Client: The target is methylmalonyl-CoA epimerase, with this sequence: MTRLDHVGIACRDLDASVAFYRSTYGFEVEHEEVNEEQGVREAMLRVNGTDDGGATYLQLLEPTRADSPVAKFLERNGEGVHHVAFGTADVAATAAGVGGSGVRVLDAEPRRGTAGSRIVFLHPKDCGGVLTELVQSPDGAHGELDGAHGERDDDRPGISG

The starting minibinder is: MSEDEREFERFLERLKRAPESELDRAYYEYIEQLYAAARSGDPKIDEYYEMYQRIAEERRRRR

This is the structural model for those sequences.
Amino acid sequence: MTRLDHVGIACRDLDASVAFYRSTYGFEVEHEEVNEEQGVREAMLRVNGTDDGGATYLQLLEPTRADSPVAKFLERNGEGVHHVAFGTADVAATAAGVGGSGVRVLDAEPRRGTAGSRIVFLHPKDCGGVLTELVQSPDGAHGELDGAHGERDDDRPGISG
Amino acid sequence: MSEDEREFERFLERLKRAPESELDRAYYEYIEQLYAAARSGDPKIDEYYEMYQRIAEERRRRR
Repeated sequence: MTRLDHVGIACRDLDASVAFYRSTYGFEVEHEEVNEEQGVREAMLRVNGTDDGGATYLQLLEPTRADSPVAKFLERNGEGVHHVAFGTADVAATAAGVGGSGVRVLDAEPRRGTAGSRIVFLHPKDCGGVLTELVQSPDGAHGELDGAHGERDDDRPGISG
Repeated sequence: MSEDEREFERFLERLKRAPESELDRAYYEYIEQLYAAARSGDPKIDEYYEMYQRIAEERRRRR
């Protein structure tokens, strides 16, 4: 586990939030996605100006329906930081390691995240009250639309959610 | 023991006698409930985690 991949932020109006971060800080949207399973629209805004590995993002999350977990988060907490995500080259191995040190891992197997990433969540009470995600970016060949062939190192690790 | 805890215990006892397919369905339902609780900031996430673990243990025992 070597970097901060993104900070997830729950918001009520994705377009307004994107406009705010763009106009105020100059952050640009690099990826947008609708996750119908989780009932969210999301935008990944690159925070640093480099296109090299280790980029960090803001992940803005707007619910698309009232039963979305993010909609419920907004009801309970209002707009704000939803989770933090740490990037890893191997999410399954990293999850096993943190589980062995006593942190409860919330998934038996990694799930699909933003842009074809693989993710797990950690129990927030074991992480100082912070909902924490471990994320493995697709290696470019397999996790997007390329099928079951070789992996690539040049995929952007911060596109995942 | 709260009423919710007694209700879960009764549910788990039914699952112990249920077909394997019903146990698998419950297992995946509880994983999804746990995942949703995490993402919603549900203050009862410890309860969801415990219920999921109890079902996972039963599933592992029967496999």

All the structures and binding outcomes we discuss come from computation, and none has been measured.

For the first round, what does R39A/D46W do to the binder?

Consultant: The predicted effect is strongly negative. In the parent sequence, R39 on helix 2 hydrogen-bonds to the target's Q38, lies against its P69 and F121, and makes a backbone hydrogen bond to its H82. D46 on helix 3 forms salt bridges with the target's R104 and K125 and hydrogen-bonds to its H123. The variant cannot be placed reliably. Alanine gives up reach and tryptophan gives up charge, and either loss could be responsible.

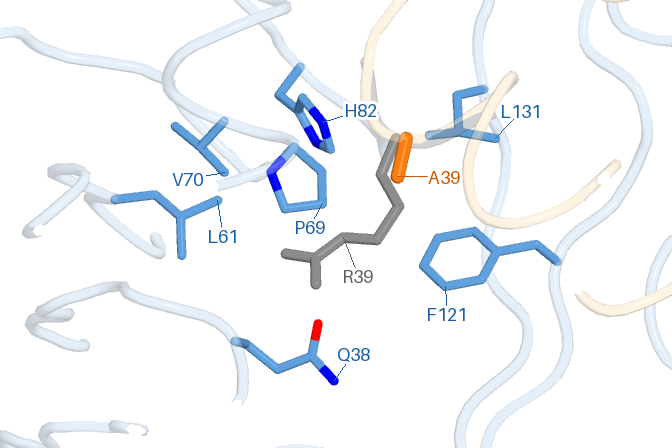
R39A near the target's Q38, P69, H82 and F121, with the old side chain gray, the new one orange and target residues blue. In every panel, a dashed line is a polar contact in that particular model; the description keeps to bonds found in a majority of the models.

Client: What about A38S/P43A, in helix 2 and the loop after it?

Consultant: This has a strongly negative predicted effect, leaving no dependable binding arrangement. The binder's A38 only grazes the target's L106 and L131, and P43 grazes its R76 and K125, so lost contacts explain little. Serine may be too polar beside those leucines, or the loop may need proline's rigidity.

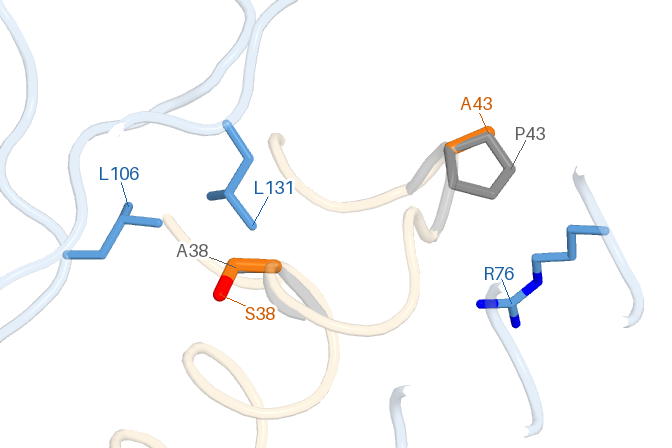
A38S/P43A with the target's R76, L106 and L131.

Client: And A38I/P43V at the same positions?

Consultant: Again the predicted effect is strongly negative, and the binder's placement is uncertain. Isoleucine is hydrophobic like the target's L106 and L131, so polarity cannot be the whole story. Its branched side chain may crowd the site, though both variants also remove the loop's proline.

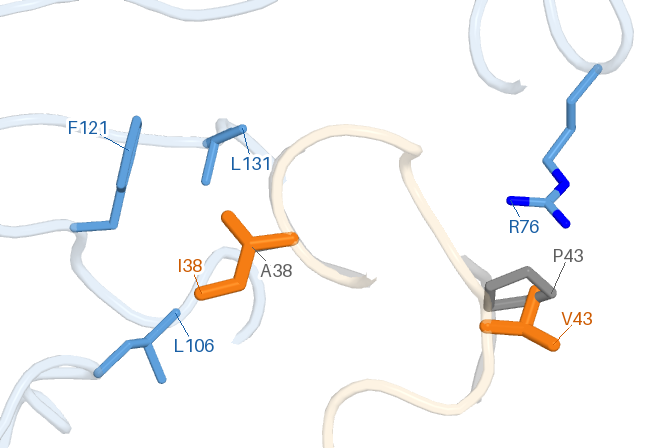
A38I/P43V beside the target's R76, L106, F121 and L131.

Client: How does D46S/Y49Q, on helix 3, fare?

Consultant: Its predicted effect is negative. S46 hydrogen-bonds to the target's R104 and H123, but aspartate's salt bridges are gone. Y49 lies across the target's R104, L106 and H123, whereas Q49 rests against L106 and hydrogen-bonds to the backbone of V105 and L106. New contacts elsewhere, including the binder's Y52 against the target's D107, apparently fail to make up for the lost charge and aromatic surface.

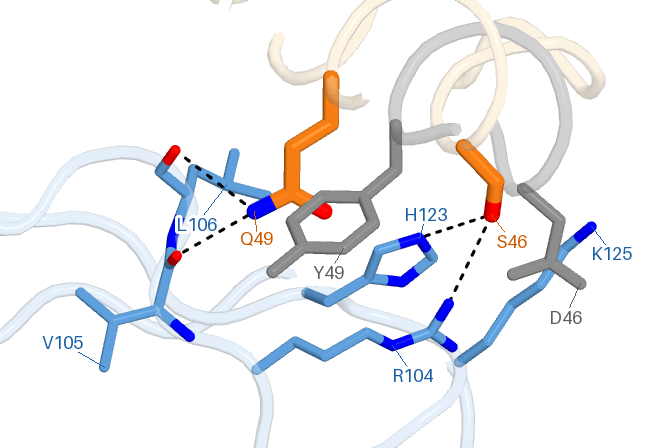
D46S/Y49Q with the target's R104, V105, L106, H123 and K125.

Client: What happens with R39F/D42N?

Consultant: The predicted effect is neutral, so the parent sequence stays. F39 loses the hydrogen bond to the target's Q38 but keeps the backbone bond to H82, nestling against P69, H82, F121 and L131 and reaching I159 and S160 in the target's tail. In the binder's loop, D42 has a salt bridge with the target's R76, which N42 only brushes. A gain may be cancelling a loss, but position 39 evidently can do without a charge.

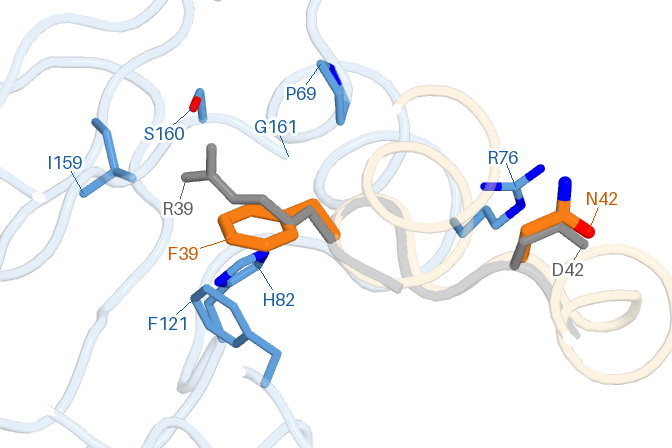
R39F/D42N near the target's P69, R76, H82, F121, I159 and S160.

Client: How about L34R/Y35F, on helix 2?

Consultant: The predicted effect is strongly negative, with no trustworthy placement. In the parent sequence, L34 rests against the target's L106, and Y35 against its Q38, R111 and F121. Phenylalanine removes only a hydroxyl, while arginine replaces a hydrophobic contact with a charge near the target's R111. That makes L34R the likelier cause, although it is not tested alone.

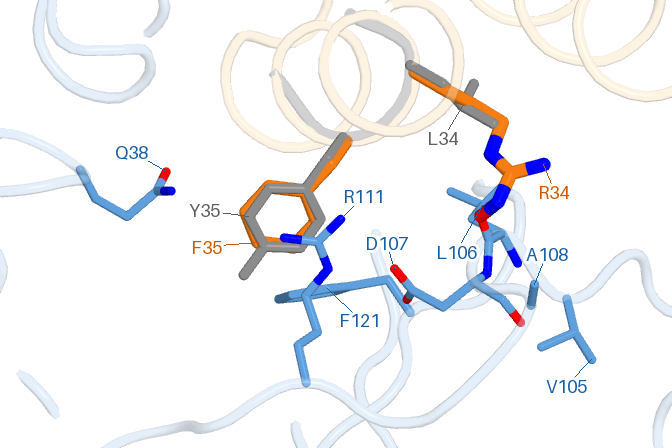
L34R/Y35F with the target's Q38, L106, R111 and F121.

Client: What does E32A/S40A do, in the same helix?

Consultant: Here the predicted effect is negative. E32 sits near the like-charged E37 of the target but forms a salt bridge with its R111, which alanine loses. A40 keeps serine's contacts with the target's P69 and K72 and the backbone hydrogen bond to R76, losing the side-chain bond to R76. The binder's Y35 also leaves the target's Q38, while Y52 gains a hydrogen bond to its D107. The lost polar interactions may explain the decline.

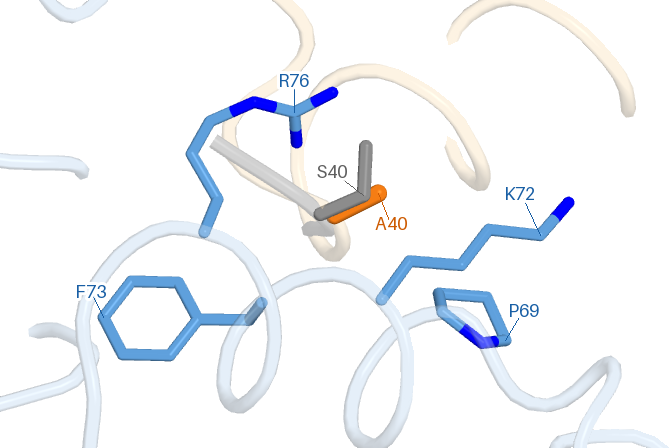
S40A beside the target's P69, K72, F73 and R76.

Client: And D42Q/I45H, in the loop and helix 3?

Consultant: A strongly negative effect is predicted, and the binder finds no reliable position. Glutamine cannot reproduce D42's salt bridge with the target's R76, and histidine puts a polar ring where I45 fits against the target's H123 and P124. Since the R39F/D42N variant tolerates losing that salt bridge, I suspect position 45 more.

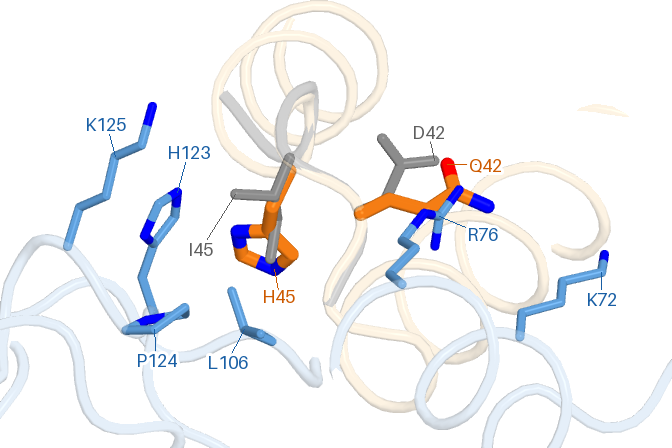
D42Q/I45H laid onto the parent sequence's pose, near the target's R76, H123 and P124.

Client: What comes of Y35M/I45Y?

Consultant: The predicted effect is strongly negative, again without a dependable arrangement. Methionine replaces the ring lying against the target's R111 and F121, while tyrosine adds bulk beside its H123 and P124. Both rings tried at binder position 45 accompany a large setback, suggesting that the space suits a compact aliphatic side chain, though each has a partner substitution.

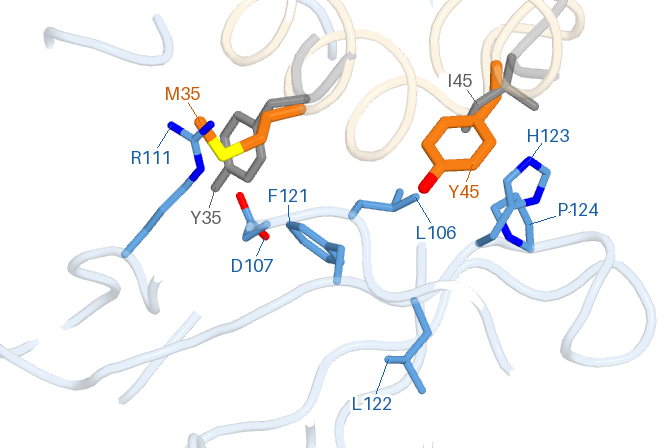
Y35M/I45Y laid onto the parent sequence's pose, with the target's R111, F121, H123 and P124.

Client: How does R39M/S40A compare?

Consultant: Its predicted effect is positive, and it becomes the parent sequence. M39 gives up the hydrogen bond to the target's Q38, keeps the contacts with P69 and F121 and the backbone bond to H82, and adds L131. A flexible, uncharged chain plausibly suits this largely hydrophobic patch better than arginine. A40 behaves as before, keeping the target's P69 and K72 and the backbone bond to R76. Because S40A also appears in a weaker variant, methionine is the likelier contributor, but neither substitution is isolated.

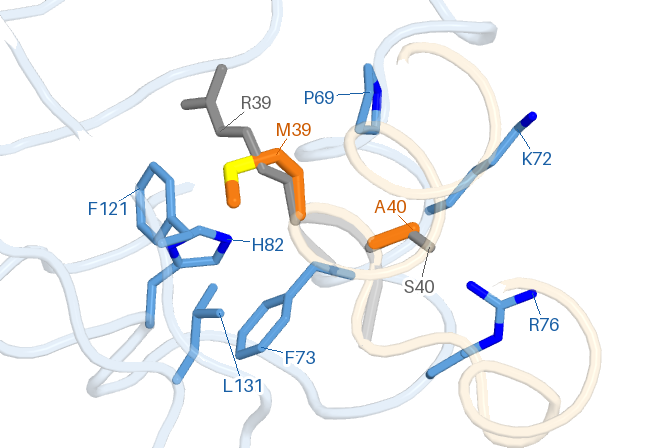
R39M/S40A among the target's P69, K72, R76, H82, F121 and L131.

Client: On that parent sequence, what does E32N/A38L do?

Consultant: The predicted effect is strongly negative. N32 turns the salt bridge with the target's R111 into a hydrogen bond. L38 presses against the target's L106, P124 and L131, far more contact than alanine makes, yet the binder's I45 loses the target's P124. The leucine may be wedging in at its neighbor's expense.

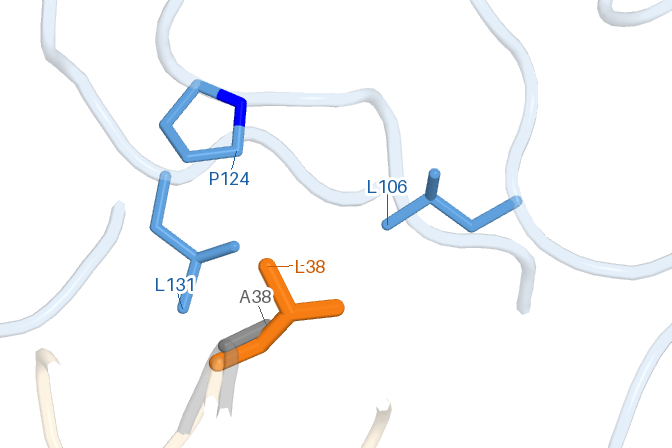
A38L against the target's L106, P124 and L131.

Client: What about I31H/Y35I, on helix 2?

Consultant: This pair has a positive predicted effect and is carried into the parent sequence. I31 only skims the target's A108 and R111, whereas H31 lies against its D107 and hydrogen-bonds to both D107 and the backbone of L106. I35 keeps tyrosine's contacts with the target's R111 and F121, so no ring is required there. The binder's M39 gains the target's Q38 and loses L131, and E32 loses its salt bridge. Histidine's new bonds to this polar loop are a plausible reason for the gain, though isoleucine may contribute.

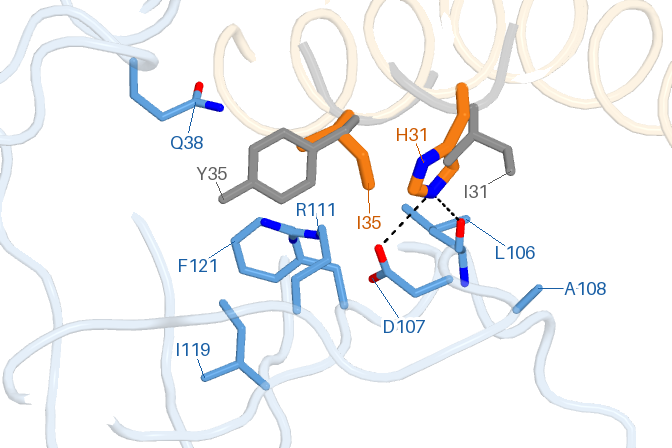
I31H/Y35I with the target's L106, D107, A108, R111 and F121.

Client: And E32R/M51L?

Consultant: The predicted effect is neutral, and the parent sequence is unchanged. Arginine removes the like-charge pairing of the binder's E32 with the target's E37, but scarcely reaches that residue, and H31 sits less closely against the target's D107. Position 51, on helix 3, has no lasting target contact as methionine or leucine.

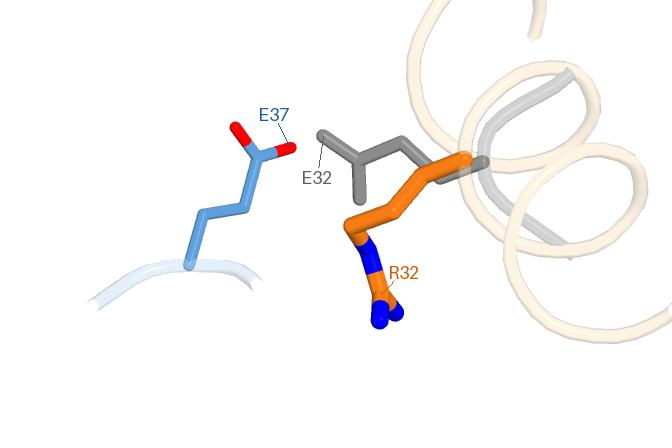
E32R near the target's E37.

Client: What does Y30W/A56L bring?

Consultant: Neither substitution is kept, as the predicted effect is neutral. Position 30, on helix 2, makes no sustained target contact with either ring. On helix 3, L56 reaches the target's A108, which alanine does not, and Y52 gains a hydrogen bond to that residue's backbone. These peripheral additions seem to count for little.

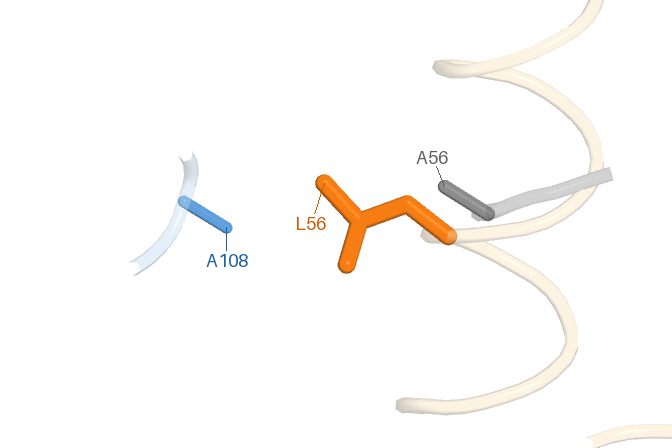
A56L beside the target's A108.

Client: How does A40L/P43A fare?

Consultant: Its predicted effect is strongly negative. L40 retains the target's K72 but loses P69 and the backbone hydrogen bond to R76. P43 rests against the target's R76 in this parent sequence, whereas A43 merely grazes its K125. The binder's I35 also loses the target's R111. A bulky residue at the end of helix 2, a looser loop, or both could be unseating this region.

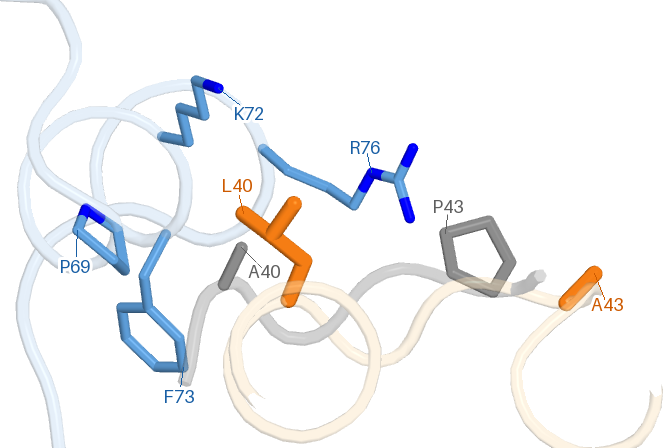
A40L/P43A with the target's P69, K72, F73 and R76.

Client: What about D46F/Y49H?

Consultant: The effect is predicted to be strongly negative. F46 lies against the target's H123 and K125, but forms neither aspartate's salt bridges nor its hydrogen bond. The smaller H49 keeps the target's R104 and L106 and loses H123. As with D46S/Y49Q, this basic patch probably misses both the acid and the broad tyrosine ring.

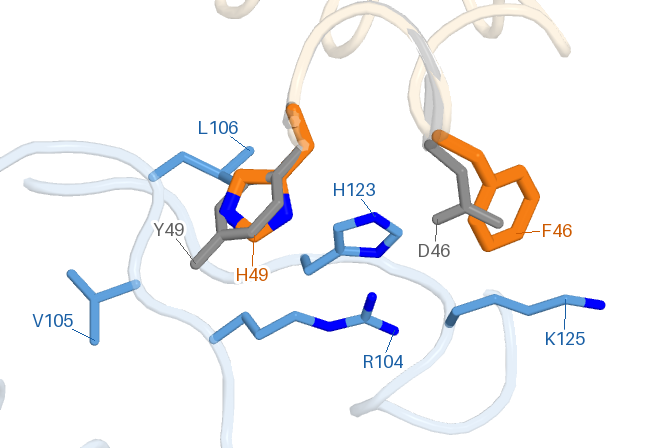
D46F/Y49H near the target's R104, L106, H123 and K125.

Client: And A38L/Y49L?

Consultant: The predicted effect is strongly negative. L38 again meets the target's L106, P124 and L131, while L49 keeps only L106 of tyrosine's partners. The binder's L34, I45 and D46 lose close contact with the target's L106, H123 and K125, respectively. That spreading loss fits the idea that bulk at binder position 38 props the surfaces apart, though losing tyrosine could also explain it.

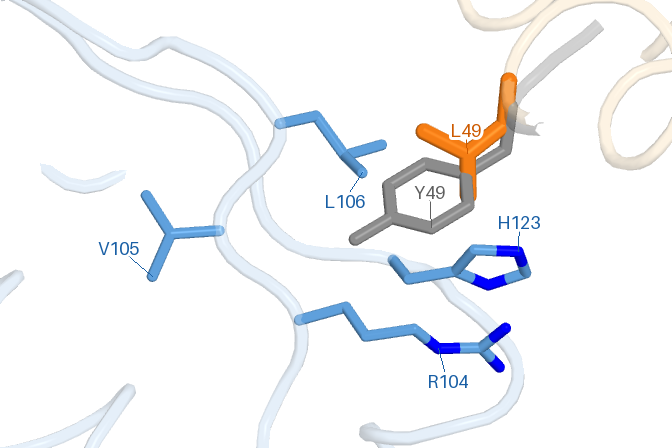
Y49L with the target's R104, V105, L106 and H123.

Client: What happens with A38R/D46S?

Consultant: The predicted effect is strongly negative, and no reliable placement emerges. Arginine puts a long, charged chain where alanine sits near the target's L106 and L131, and serine removes the acid paired with its R104 and K125. Since D46S/Y49Q still docks in the starting background, arginine is the stronger suspect.

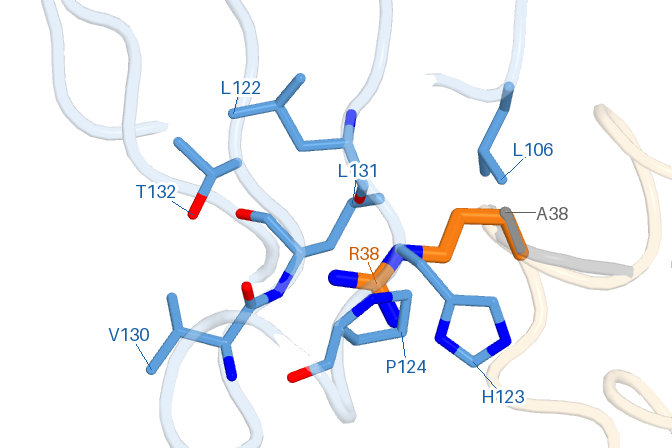
A38R laid onto the parent sequence's pose, near the target's L106, H123, P124 and L131.

Client: Which design is best overall?

Consultant: The one carrying I31H/Y35I/R39M/S40A. Its predicted effect relative to the start is strongly positive, and its interface is modelled with confidence. The sequence is: MSEDEREFERFLERLKRAPESELDRAYYEYHEQLIAAAMAGDPKIDEYYEMYQRIAEERRRRR

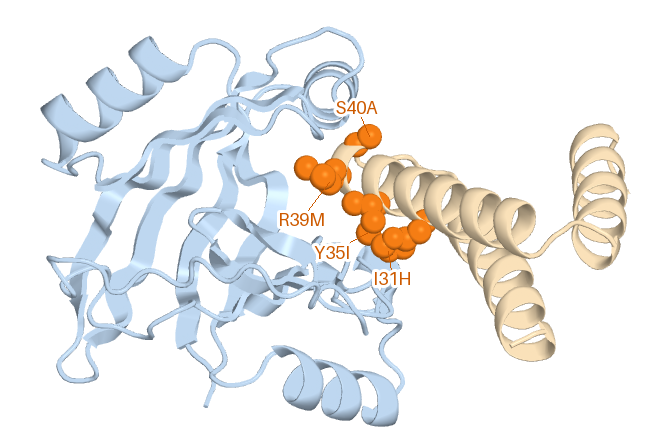
The final complex, with the target pale blue, the binder pale orange and side chains that differ from the start as orange spheres.

Client: So what does this target want from a binder?

Consultant: Every round changes a pair of residues, so individual preferences are inferences. On helix 2, the predictions favor histidine at 31 for hydrogen bonds to the target's L106 backbone and D107, leucine at 34 against its L106, and isoleucine at 35 against its R111 and F121. They favor a long hydrophobic residue such as methionine at 39, against the target's P69, H82 and F121, with small alanines at 38 and 40.

In the binder's loop, the favored design keeps D42 and P43 beside the target's R76, though the charge at 42 appears negotiable. On helix 3, the predictions favor isoleucine at 45 against the target's H123 and P124, aspartate at 46 for its R104 and K125, and tyrosine at 49 across its R104, L106 and H123.

They argue against bulk at binder positions 38 and 40, arginine at 34, rings at 45, and replacing P43, D46 or Y49. Substitutions at 30, 51 and 56 show no predicted benefit, and added contacts seem to help only when the existing fit survives.